# Editing an antibody Fv against PqqD

The target was the pyrroloquinoline quinone biosynthesis peptide chaperone PqqD from Actinomycetes.

Target sequence: MDESSRPELTPHVRVTFDRVREQHLLLAPEAVSVLNPTGAAVLELCDGRRSVAEIVEELRGRYEHVPPDEVAQFLARLVGKRYLEVRDA

Starting Fv, numbered sequentially along each chain: VH: EVQLLESGPELVRLGASVKVSCKASGYTFTDYIMYWVKQSHGKSLEWIGYIDPYDGDTSYNQKFKGKATLTVDKSSSTAFMHLNSLTSEDSAVYYCARALGLITDFGAMGYWGQGTSVTVSS VL: DIVMTQAAPSVPVTPGESVSISCRSSKSLEDIFVPNRFYWFLQRPGQSPQLLIYRASDRFSGVPDRFSGSGSGTAFTLRISKVEAEDVGVYYCMQSLQLPFTFGGGTKLDVK

Predicted structure:
């Protein structure tokens, strides 16, 4: 995924917190998947207005070492599953 | 060099509490989730919970809620597990383990401490 | 909670032979992020557990290629080709599809 791409969660996909199991979830019409806190934080930044480069930069406020390839691969997988859309790429 | 160095063996009385430490080195402590695992008497492994060292956010296996409390000290790169109201069932080896990656592979415990033996005596 | 079952508590093996260790889960471990939220760990005598396999089939750094993982969904296998004396220990499976993470009961590799 290109660093200039601007990912956004599709309308049927949400990130939420399950208080019973204390876990972050990606909810989609056909799938539920557990996210680690970092993955949840990344997806909360996917608003169609931030580029991948900007998402990585925001994460650097939280993490000293942010591997850009890991972020890009994570997002690309969700685009391939149609849980993310890319605007103006 | 990712290393997790746990505190030494503990012999404690019934009803007391104990604090196990896990000092991290060779990486940026606040970047990775820390897990805790219990191993009773060289047998089954049980996941206790995790702590995010960045903000202290925790998640516990329901079995250990009220028994274990996970904390961190960022300045010393050390994770702690506090066990209260000890019973003979709490006698075990306790491990800390670091997440493999930042975002993906949640649950992948790539690096483990040496283990801390806790023995509860009457 | 997801139950992880290792039906064999031990498996005897002669050095140089190949062996397979099985694990089943009470629920499919397939996931949208990775093929399967499934792991193999080895605990050698007197040591802490060490990660061997993640994503059901990916070897962790430094793990010899005589270790291979396979399977998907609810049934998984660890294969060890040309077993060496250092492979002695207990092999645990684990799932991370949902919290709490859960381990199998372990399978001891009994090297004769």
């Amino acid at each position: 995924m290109d660093e200039s791409s601007r990912p956004e969660l599709t309308p049927h996909v949400r990130v939420t917190f399950d208080r019973v199991r204390e876990q972050h979830l990606l909810l989609a019409p056909e799938a539920v998947s557990v996210l680690n806190p970092t993955g949840a934080a990344v997806l909360e930044l996917c608003d169609g207005r931030r580029s991948v480069a900007e998402i990585v930069e925001e994460l650097r406020g939280r993490y000293e070492h942010v591997p850009p390839d890991e972020v890009a691969q994570f997002l690309a997988r969700l685009v391939g599953k149609r849980y993310l859309e890319v605007r103006d790429a | 060099e990712v290393q997790l160095l746990e505190s030494g063996p503990e012999l404690v009385r019934l009803g007391a509490s104990v604090k196990v430490s896990c000092k991290a080195s060779g990486y940026t402590f606040t970047d990775y989730i820390m897990y805790w695992v219990k191993q009773s008497h060289g047998k089954s492994l049980e996941w206790i919970g995790y702590i995010d060292p960045y903000d202290g956010d925790t998640s516990y296996n329901q079995k250990f809620k009220g028994k274990a409390t996970l904390t961190v000290d960022k300045s010393s790169s050390t994770a702690f597990m506090h066990l209260n109201s000890l019973t003979s069932e709490d006698s075990a080896v306790y491990y800390c383990a670091r997440a493999l990656g930042l975002i993906t592979d949640f649950g992948a415990m790539g690096y483990w401490g040496q283990g801390t033996s806790v023995t509860v005596s009457s | 909670d997801i139950v992880m079952t290792q039906a064999a508590p031990s498996v005897p093996v002669t050095p140089g032979e190949s062996v397979s260790i099985s694990c089943r889960s009470s629920k499919s471990l397939e996931d949208i992020f990775v093929p399967n939220r499934f792991y193999w760990f080895l605990q050698r005598p007197g040591q802490s557990p060490q990660l061997l396999i993640y994503r059901a089939s990916d070897r962790f750094s430094g793990v010899p290629d005589r270790f291979s993982g396979s399977g998907s969904g609810t049934a998984f296998t660890l294969r060890i080709s040309k077993v060496e004396a250092e492979d002695v220990g207990v092999y645990y499976c684990m799932q991370s599809l949902q919290l709490p993470f859960t381990f199998g009961g372990g399978t001891k590799l009994d090297v004769k």

All structures and binding outcomes here are predictions drawn from modeled complexes, and none was measured.

## Trial 1: VH Asp52Asn/Tyr54Phe/Ser59Arg

On a first look, VH Asp52Asn/Tyr54Phe/Ser59Arg seemed to hurt predicted binding badly. In the starting CDR-H2, Asp52 had formed a salt bridge with the target's Arg62, Tyr54 had rested against that arginine, and Ser59 had hydrogen-bonded to the backbone of target Glu22. The variant could not be placed reliably, so its contacts offered no explanation. The starting design remained the template.

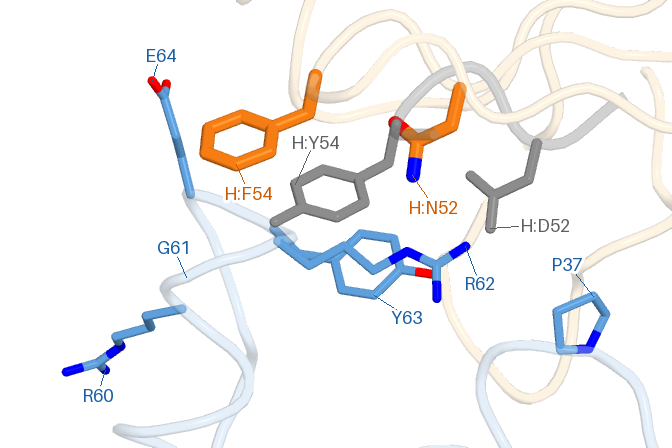
VH Tyr54Phe and Asp52Asn near target Arg62 and Tyr63, with old side chains in gray, new ones in orange and target residues in blue. Throughout, dashed lines are the polar contacts of just the one model drawn; a bond that most other predictions lack is treated as absent in the text.

## Trial 2: VH Asp52Phe and VL Phe33Val

The VH Asp52Phe and VL Phe33Val variant was predicted to bind better, and it became the template. VH Phe52 traded the salt bridge for packing against the target's Pro37, Thr38 and Tyr63, a patch that plausibly suits a ring. In CDR-L1, valine kept target Phe74 and a backbone hydrogen bond to Arg77, but gave up Ser33, Leu35 and Leu78. Either edit could have driven the gain.

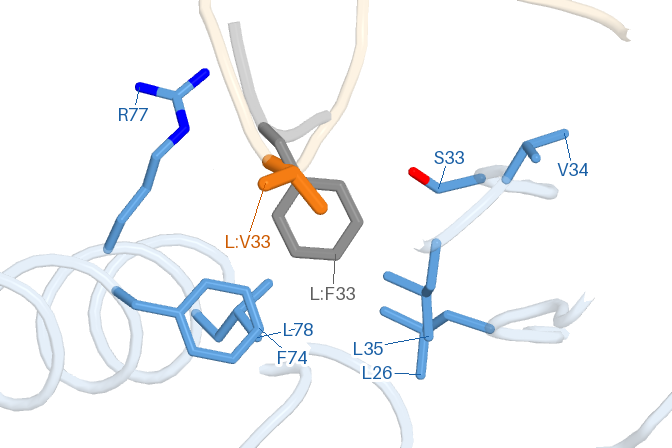
VL Phe33Val beside target Ser33, Leu35, Phe74, Arg77 and Leu78.

## Trial 3: VL Ile32Val/Asp58Glu

The VL Ile32Val/Asp58Glu variant outperformed the template in predicted binding and replaced it. The shorter VL Val32 left the target's Leu26 and Ser33 while retaining Leu78, Tyr83 and its backbone bond to Arg77. VL position 58, in CDR-L2, made no lasting contact with either side chain. The contacts did not explain the improvement.

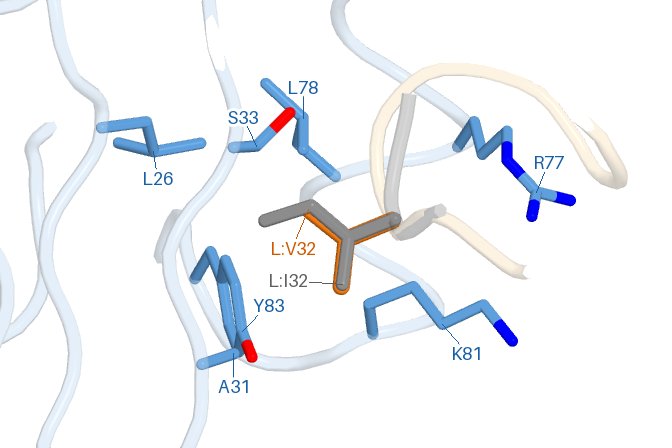
VL Ile32Val among target Leu26, Ser33, Arg77, Leu78 and Tyr83.

## Trial 4: VH Asp31Tyr/Phe52Asn

Per the model, VH Asp31Tyr/Phe52Asn lowered affinity sharply, and it was dropped. In CDR-H1, Asp31 had packed against the target's Tyr63 and Glu64 and hydrogen-bonded to the backbone of Glu64 and His65. Tyrosine kept only the Glu64 packing. VH Asn52 left target Pro37 and Thr38 and merely grazed Tyr63. Both a polar anchor and a nonpolar patch had gone, and either loss could have mattered.

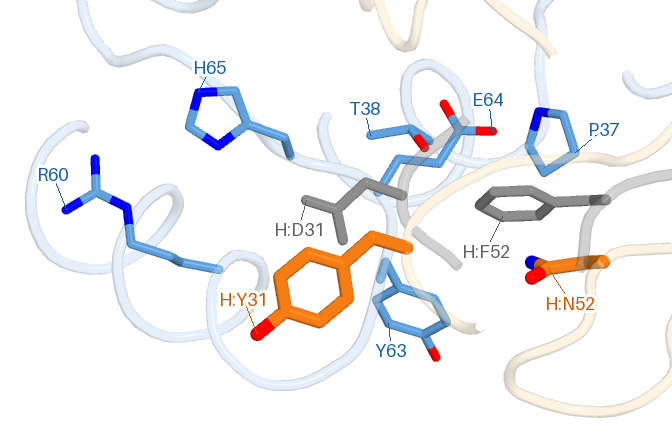
VH Asp31Tyr and Phe52Asn facing target Pro37, Thr38, Tyr63, Glu64 and His65.

## Trial 5: VL Arg37Trp

VL Arg37Trp appeared very damaging to modeled binding and was not kept. This CDR-L1 arginine had hydrogen-bonded to the target's Ser33 and the backbone of its Val34, whereas tryptophan only brushed that valine. A long, flexible hydrogen-bond donor probably suited this strand better than a rigid indole.

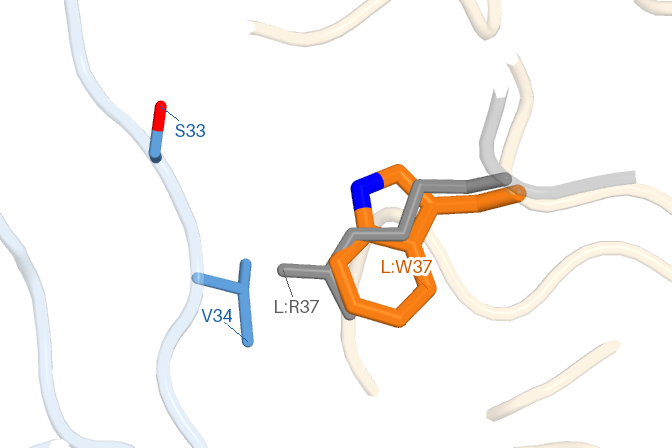
VL Arg37Trp next to target Ser33 and Val34.

## Trial 6: VH Gly101Tyr

The VH Gly101Tyr variant was expected to bind about as well as the template, which stayed. In CDR-H3, glycine had scarcely reached the target's Glu70, and tyrosine now lay against it. VH Leu102 gained a backbone hydrogen bond to that glutamate while VH Thr104 lost its side-chain bond to it. There seemed to be room for a ring, but no net benefit.

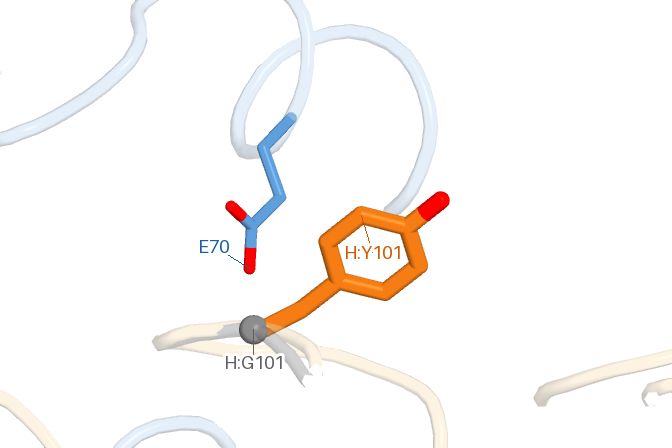
VH Gly101Tyr alongside target Glu70.

## Trial 7: VH Tyr54Asp/Thr104Gly

In predicted binding, the VH Tyr54Asp/Thr104Gly variant fell far below the template and was discarded. VH Asp54 formed a salt bridge with the target's Arg62 in place of tyrosine's packing on Arg62 and Tyr63. VH Gly104 lost threonine's hydrogen bonds to target Glu70 and its contact with Phe74, bonding through its backbone to Asn36 instead. VH Ser59 and Lys65 also released target Glu22. The new charge pair apparently could not offset these losses.

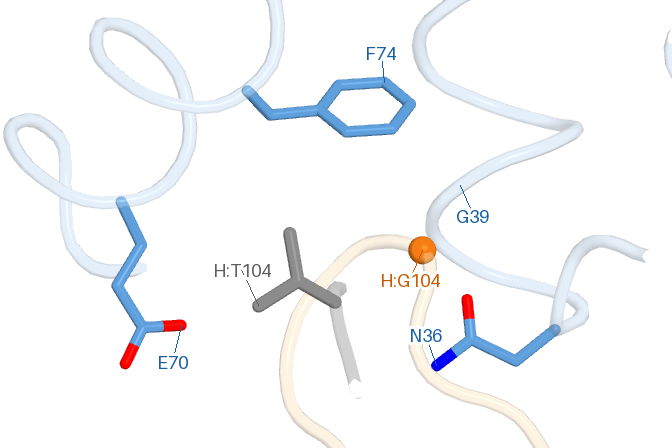
VH Thr104Gly near target Asn36, Glu70 and Phe74.

## Trial 8: VH Asp31Ala/Ile33Leu

The model suggested that VH Asp31Ala/Ile33Leu lowered affinity, so the template stood. Alanine could not make aspartate's hydrogen bonds to the target backbone at Glu64 and His65, and it also lost Tyr63. VH Leu33 touched target Pro37 as isoleucine had, but VH Phe52 slipped off Pro37 and Thr38. The missing anchor or the altered branching may have unsettled the neighboring packing.

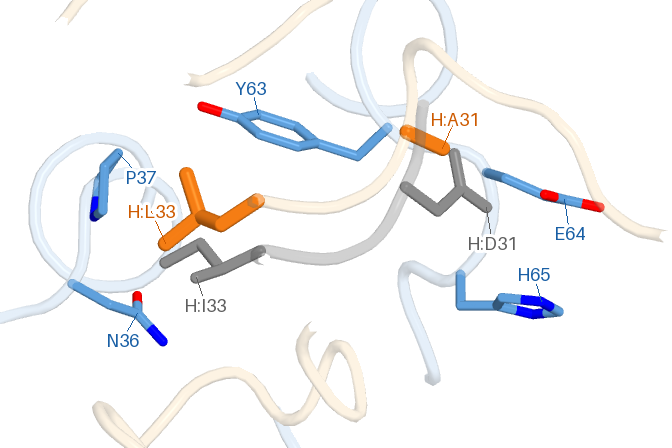
VH Asp31Ala and Ile33Leu with target Pro37, Tyr63, Glu64 and His65.

## Trial 9: VH Asp31Glu/Leu102Lys

VH Asp31Glu/Leu102Lys seemed to weaken predicted binding greatly and was set aside. VH Glu31 kept the backbone bond to the target's Glu64, lost the one to His65, and brought its charge close to that of Glu64. VH Leu102 had nestled against target Thr38, Tyr63 and Val66; lysine instead reached Pro67 and the His65 backbone. Charge repulsion and a vacated nonpolar site were both plausible costs.

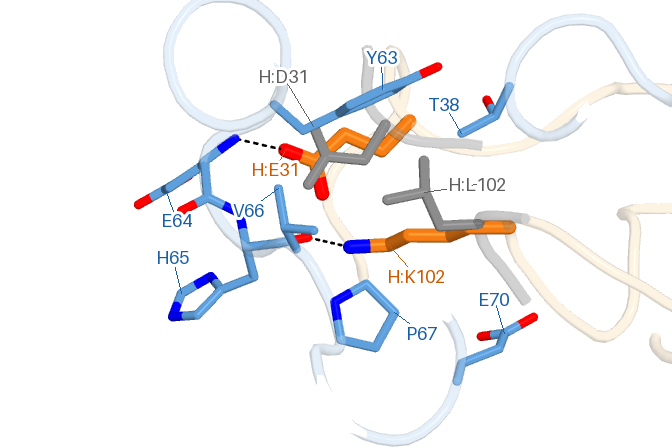
VH Leu102Lys and Asp31Glu with target Thr38 and the stretch from Tyr63 to Pro67.

## Trial 10: VH Phe52Trp/Leu102Val/Phe106Tyr

The VH Phe52Trp/Leu102Val/Phe106Tyr variant was computed to bind much worse and was not retained. VH Trp52 lost the target's Pro37, and VH Val102 fell short of Tyr63 and Val66. In CDR-H3, Phe106 had covered target Val34, Leu35 and Asn36, but tyrosine held only Asn36. Each edit was conservative, yet each shed packing, which suggested that shape mattered as well as hydrophobicity.

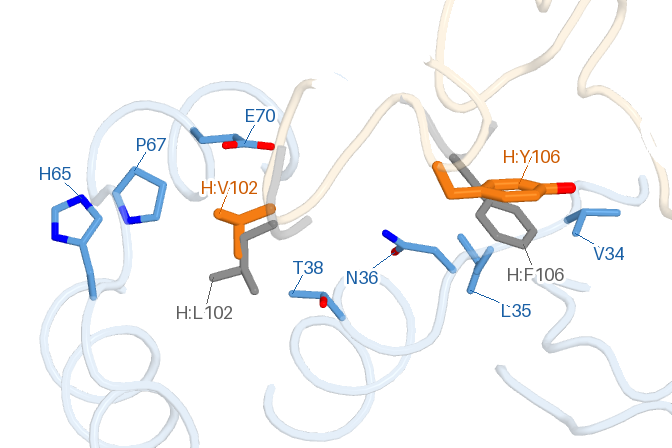
VH Leu102Val and Phe106Tyr near target Val34, Leu35, Asn36, Thr38 and Glu70.

## Trial 11: VH Thr28Ser/Thr104Gly and VL Val33Phe

With VH Thr28Ser/Thr104Gly and VL Val33Phe, modeled binding underperformed the template, which was kept. In CDR-H1, Ser28 hydrogen-bonded to the target's Glu64 where threonine had bonded to His65. VH Gly104 gave up the bonds to target Glu70 and the packing on Phe74. The restored VL Phe33 spread across target Leu26, Ser33, Leu35, Phe74 and Leu78, but that broader contact did not yield a better design.

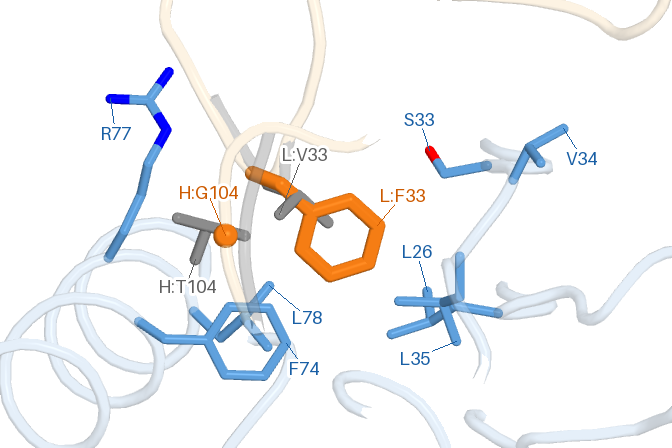
VL Val33Phe and VH Thr104Gly with target Leu26, Leu35, Phe74, Arg77 and Leu78.

## Trial 12: VH Tyr54Gln/Ile103Phe and VL Val34Arg

According to the model, VH Tyr54Gln/Ile103Phe with VL Val34Arg cut affinity steeply, and the set was dropped. VH Ile103 had sat among the target's Val42, Glu70, Val71 and Phe74. Phenylalanine reached further, to Thr38, Leu59, Tyr63 and Val66, but lost Phe74 and a backbone bond to Asn36. VH Gln54 exchanged packing on target Arg62 for a bond to its backbone. VL Arg34 made only glancing contacts, one with the like-charged target Arg77. No single edit could be blamed.

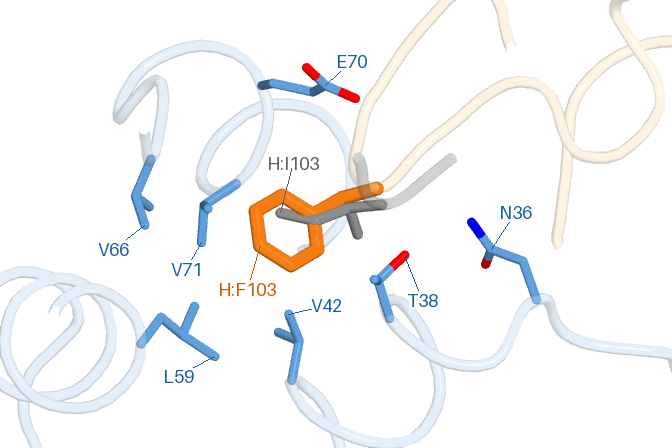
VH Ile103Phe amid target Thr38, Val42, Leu59, Val66, Glu70 and Val71.

## Trial 13: VH Gly101Ser

VH Gly101Ser seemed to help predicted binding and was carried forward. Like glycine, serine hardly touched the target's Glu70. Elsewhere, VH Thr104 lost target Phe74 and VL Arg37 lost its bond to the target's Val34 backbone, so the contacts did not account for the gain. Serine might have steadied CDR-H3, although tyrosine here had brought no benefit.

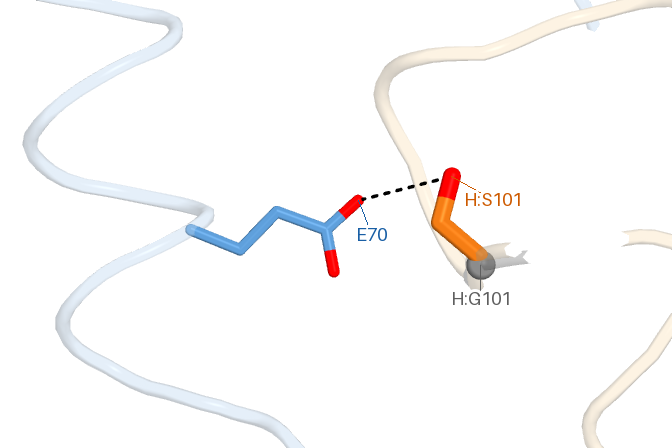
VH Gly101Ser close to target Glu70.

## Trial 14: VH Thr28Ile/Tyr54Trp

The VH Thr28Ile/Tyr54Trp variant was predicted to bind far worse and was discarded. VH Ile28 packed against the target's Glu64 and His65 but lacked the hydroxyl that had bonded to His65. VH Trp54 kept target Arg62 and Tyr63 and added a bond to the Arg62 backbone. A greasy residue on a polar loop, or the larger ring, may have been costly, but these modest changes hardly explained so large a drop.

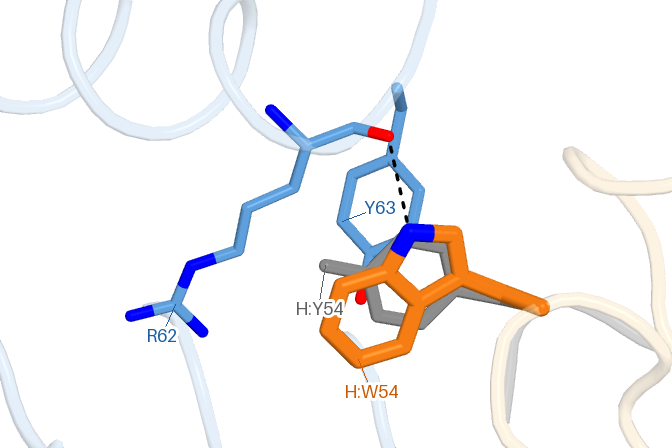
VH Tyr54Trp against target Arg62 and Tyr63.

## Trial 15: VH Ile103Tyr

The computed binding of the VH Ile103Tyr variant trailed the template by a wide margin, so isoleucine stayed. Like phenylalanine before it, tyrosine gained the target's Thr38 but lost Phe74 and the backbone bond to Asn36. Neighboring VH Leu102 also came off target Tyr63 and Val66. This lone edit suggested that an aromatic ring was too bulky to sit between the target helices without displacing the loop.

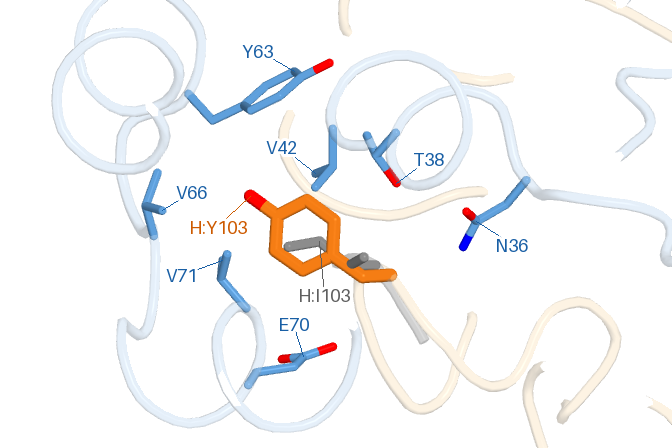
VH Ile103Tyr surrounded by target Asn36, Thr38, Val42, Glu70 and Val71.

## Trial 16: VH Thr28Ser/Thr104Gly

Per the model, VH Thr28Ser/Thr104Gly left affinity about the same, and the template was unchanged. VH Ser28 again bonded to the target's Glu64. VH Gly104 lost its hold on target Glu70, while VL Val34 and Arg37 gained hydrogen bonds that may have compensated. This tolerance cast suspicion on VL Val33Phe in trial 11 and VH Tyr54Asp in trial 7, though those trials had used the template preceding VH Gly101Ser.

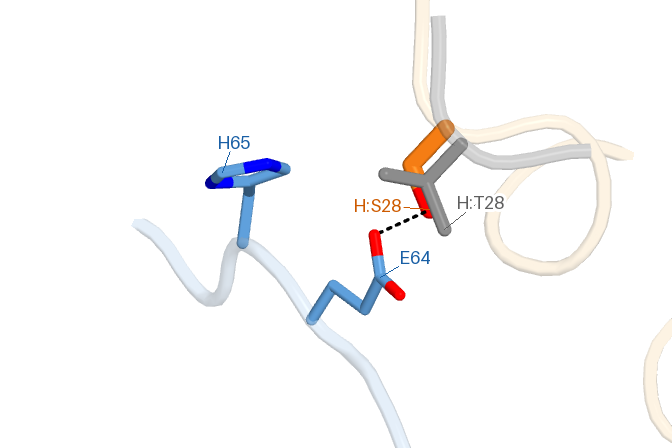
VH Thr28Ser beside target Glu64 and His65.

## Trial 17: VH Thr28Ser/Thr104Leu and VL Val34Gly

VH Thr28Ser/Thr104Leu with VL Val34Gly appeared to improve modeled binding and became the template. VH Leu104 lost threonine's side-chain hydrogen bond to the target's Glu70 but kept the backbone one, and lay along the helix over Glu70, Gln73 and Phe74. VL Gly34 made a backbone bond to target Arg77, which valine had only skimmed. VH Ser28 bonded to target Glu64 as before. Better helix coverage and a closer CDR-L1 backbone were both plausible contributors.

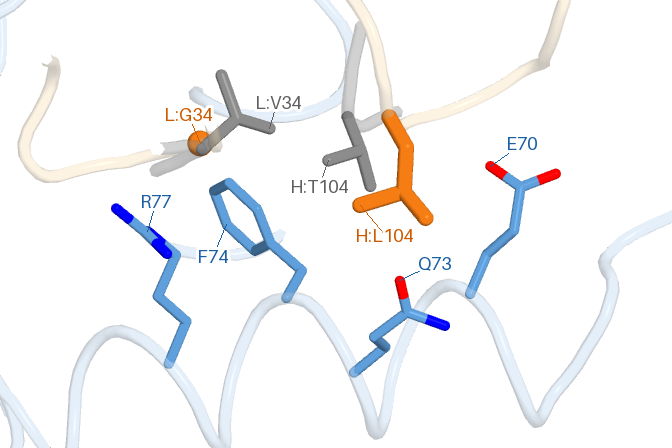
VH Thr104Leu and VL Val34Gly along target Glu70, Gln73, Phe74 and Arg77.

## The final design

The design from trial 17 was the best overall, with a confidently modeled interface and far better predicted binding than the start. It carried VH Thr28Ser/Asp52Phe/Gly101Ser/Thr104Leu and VL Ile32Val/Phe33Val/Val34Gly/Asp58Glu.

Final sequence: VH: EVQLLESGPELVRLGASVKVSCKASGYSFTDYIMYWVKQSHGKSLEWIGYIFPYDGDTSYNQKFKGKATLTVDKSSSTAFMHLNSLTSEDSAVYYCARALSLILDFGAMGYWGQGTSVTVSS VL: DIVMTQAAPSVPVTPGESVSISCRSSKSLEDVVGPNRFYWFLQRPGQSPQLLIYRASERFSGVPDRFSGSGSGTAFTLRISKVEAEDVGVYYCMQSLQLPFTFGGGTKLDVK

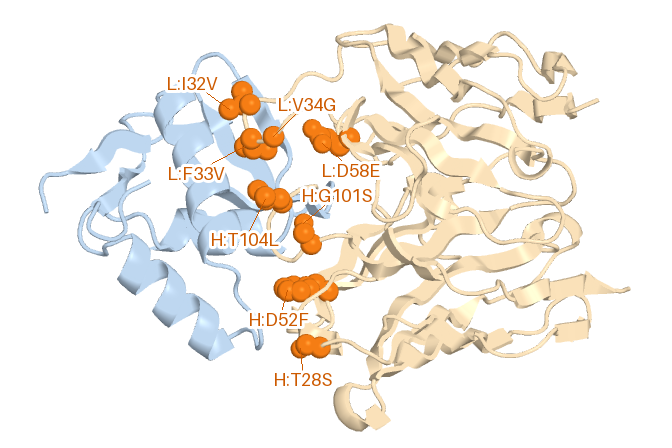
The whole final complex, with the target in pale blue, the binder in pale orange and side chains that differ from the start as orange spheres.

## What PqqD wants from a binder

The predictions favored an aliphatic CDR-H3 tip: VH Leu102 against the target's Thr38, Tyr63 and Val66, VH Ile103 among Val42, Val71 and Phe74, and VH Leu104 along Glu70 to Phe74. Aromatic residues flanked it, with VH Phe52 on target Pro37, VH Tyr54 on Arg62 and Tyr63, and VH Phe106 on Val34 to Asn36.

At the target's Glu64 and His65, the favored designs offered short polar side chains, VH Asp31 and Ser28. In CDR-L1 they had small residues at positions 32 to 34, with backbone bonds to target Arg77. Serine was preferred at VH 101, for reasons the contacts did not reveal.

The predictions argued most directly against tyrosine at VH 103 and tryptophan at VL 37, each tested alone. Every replacement of VH Asp31, Phe52, Tyr54 or Leu102 also fared worse, though always alongside other edits. Added bulk or a new salt bridge was no guarantee of better predicted binding; the models favored side chains that fitted while leaving their neighbors seated.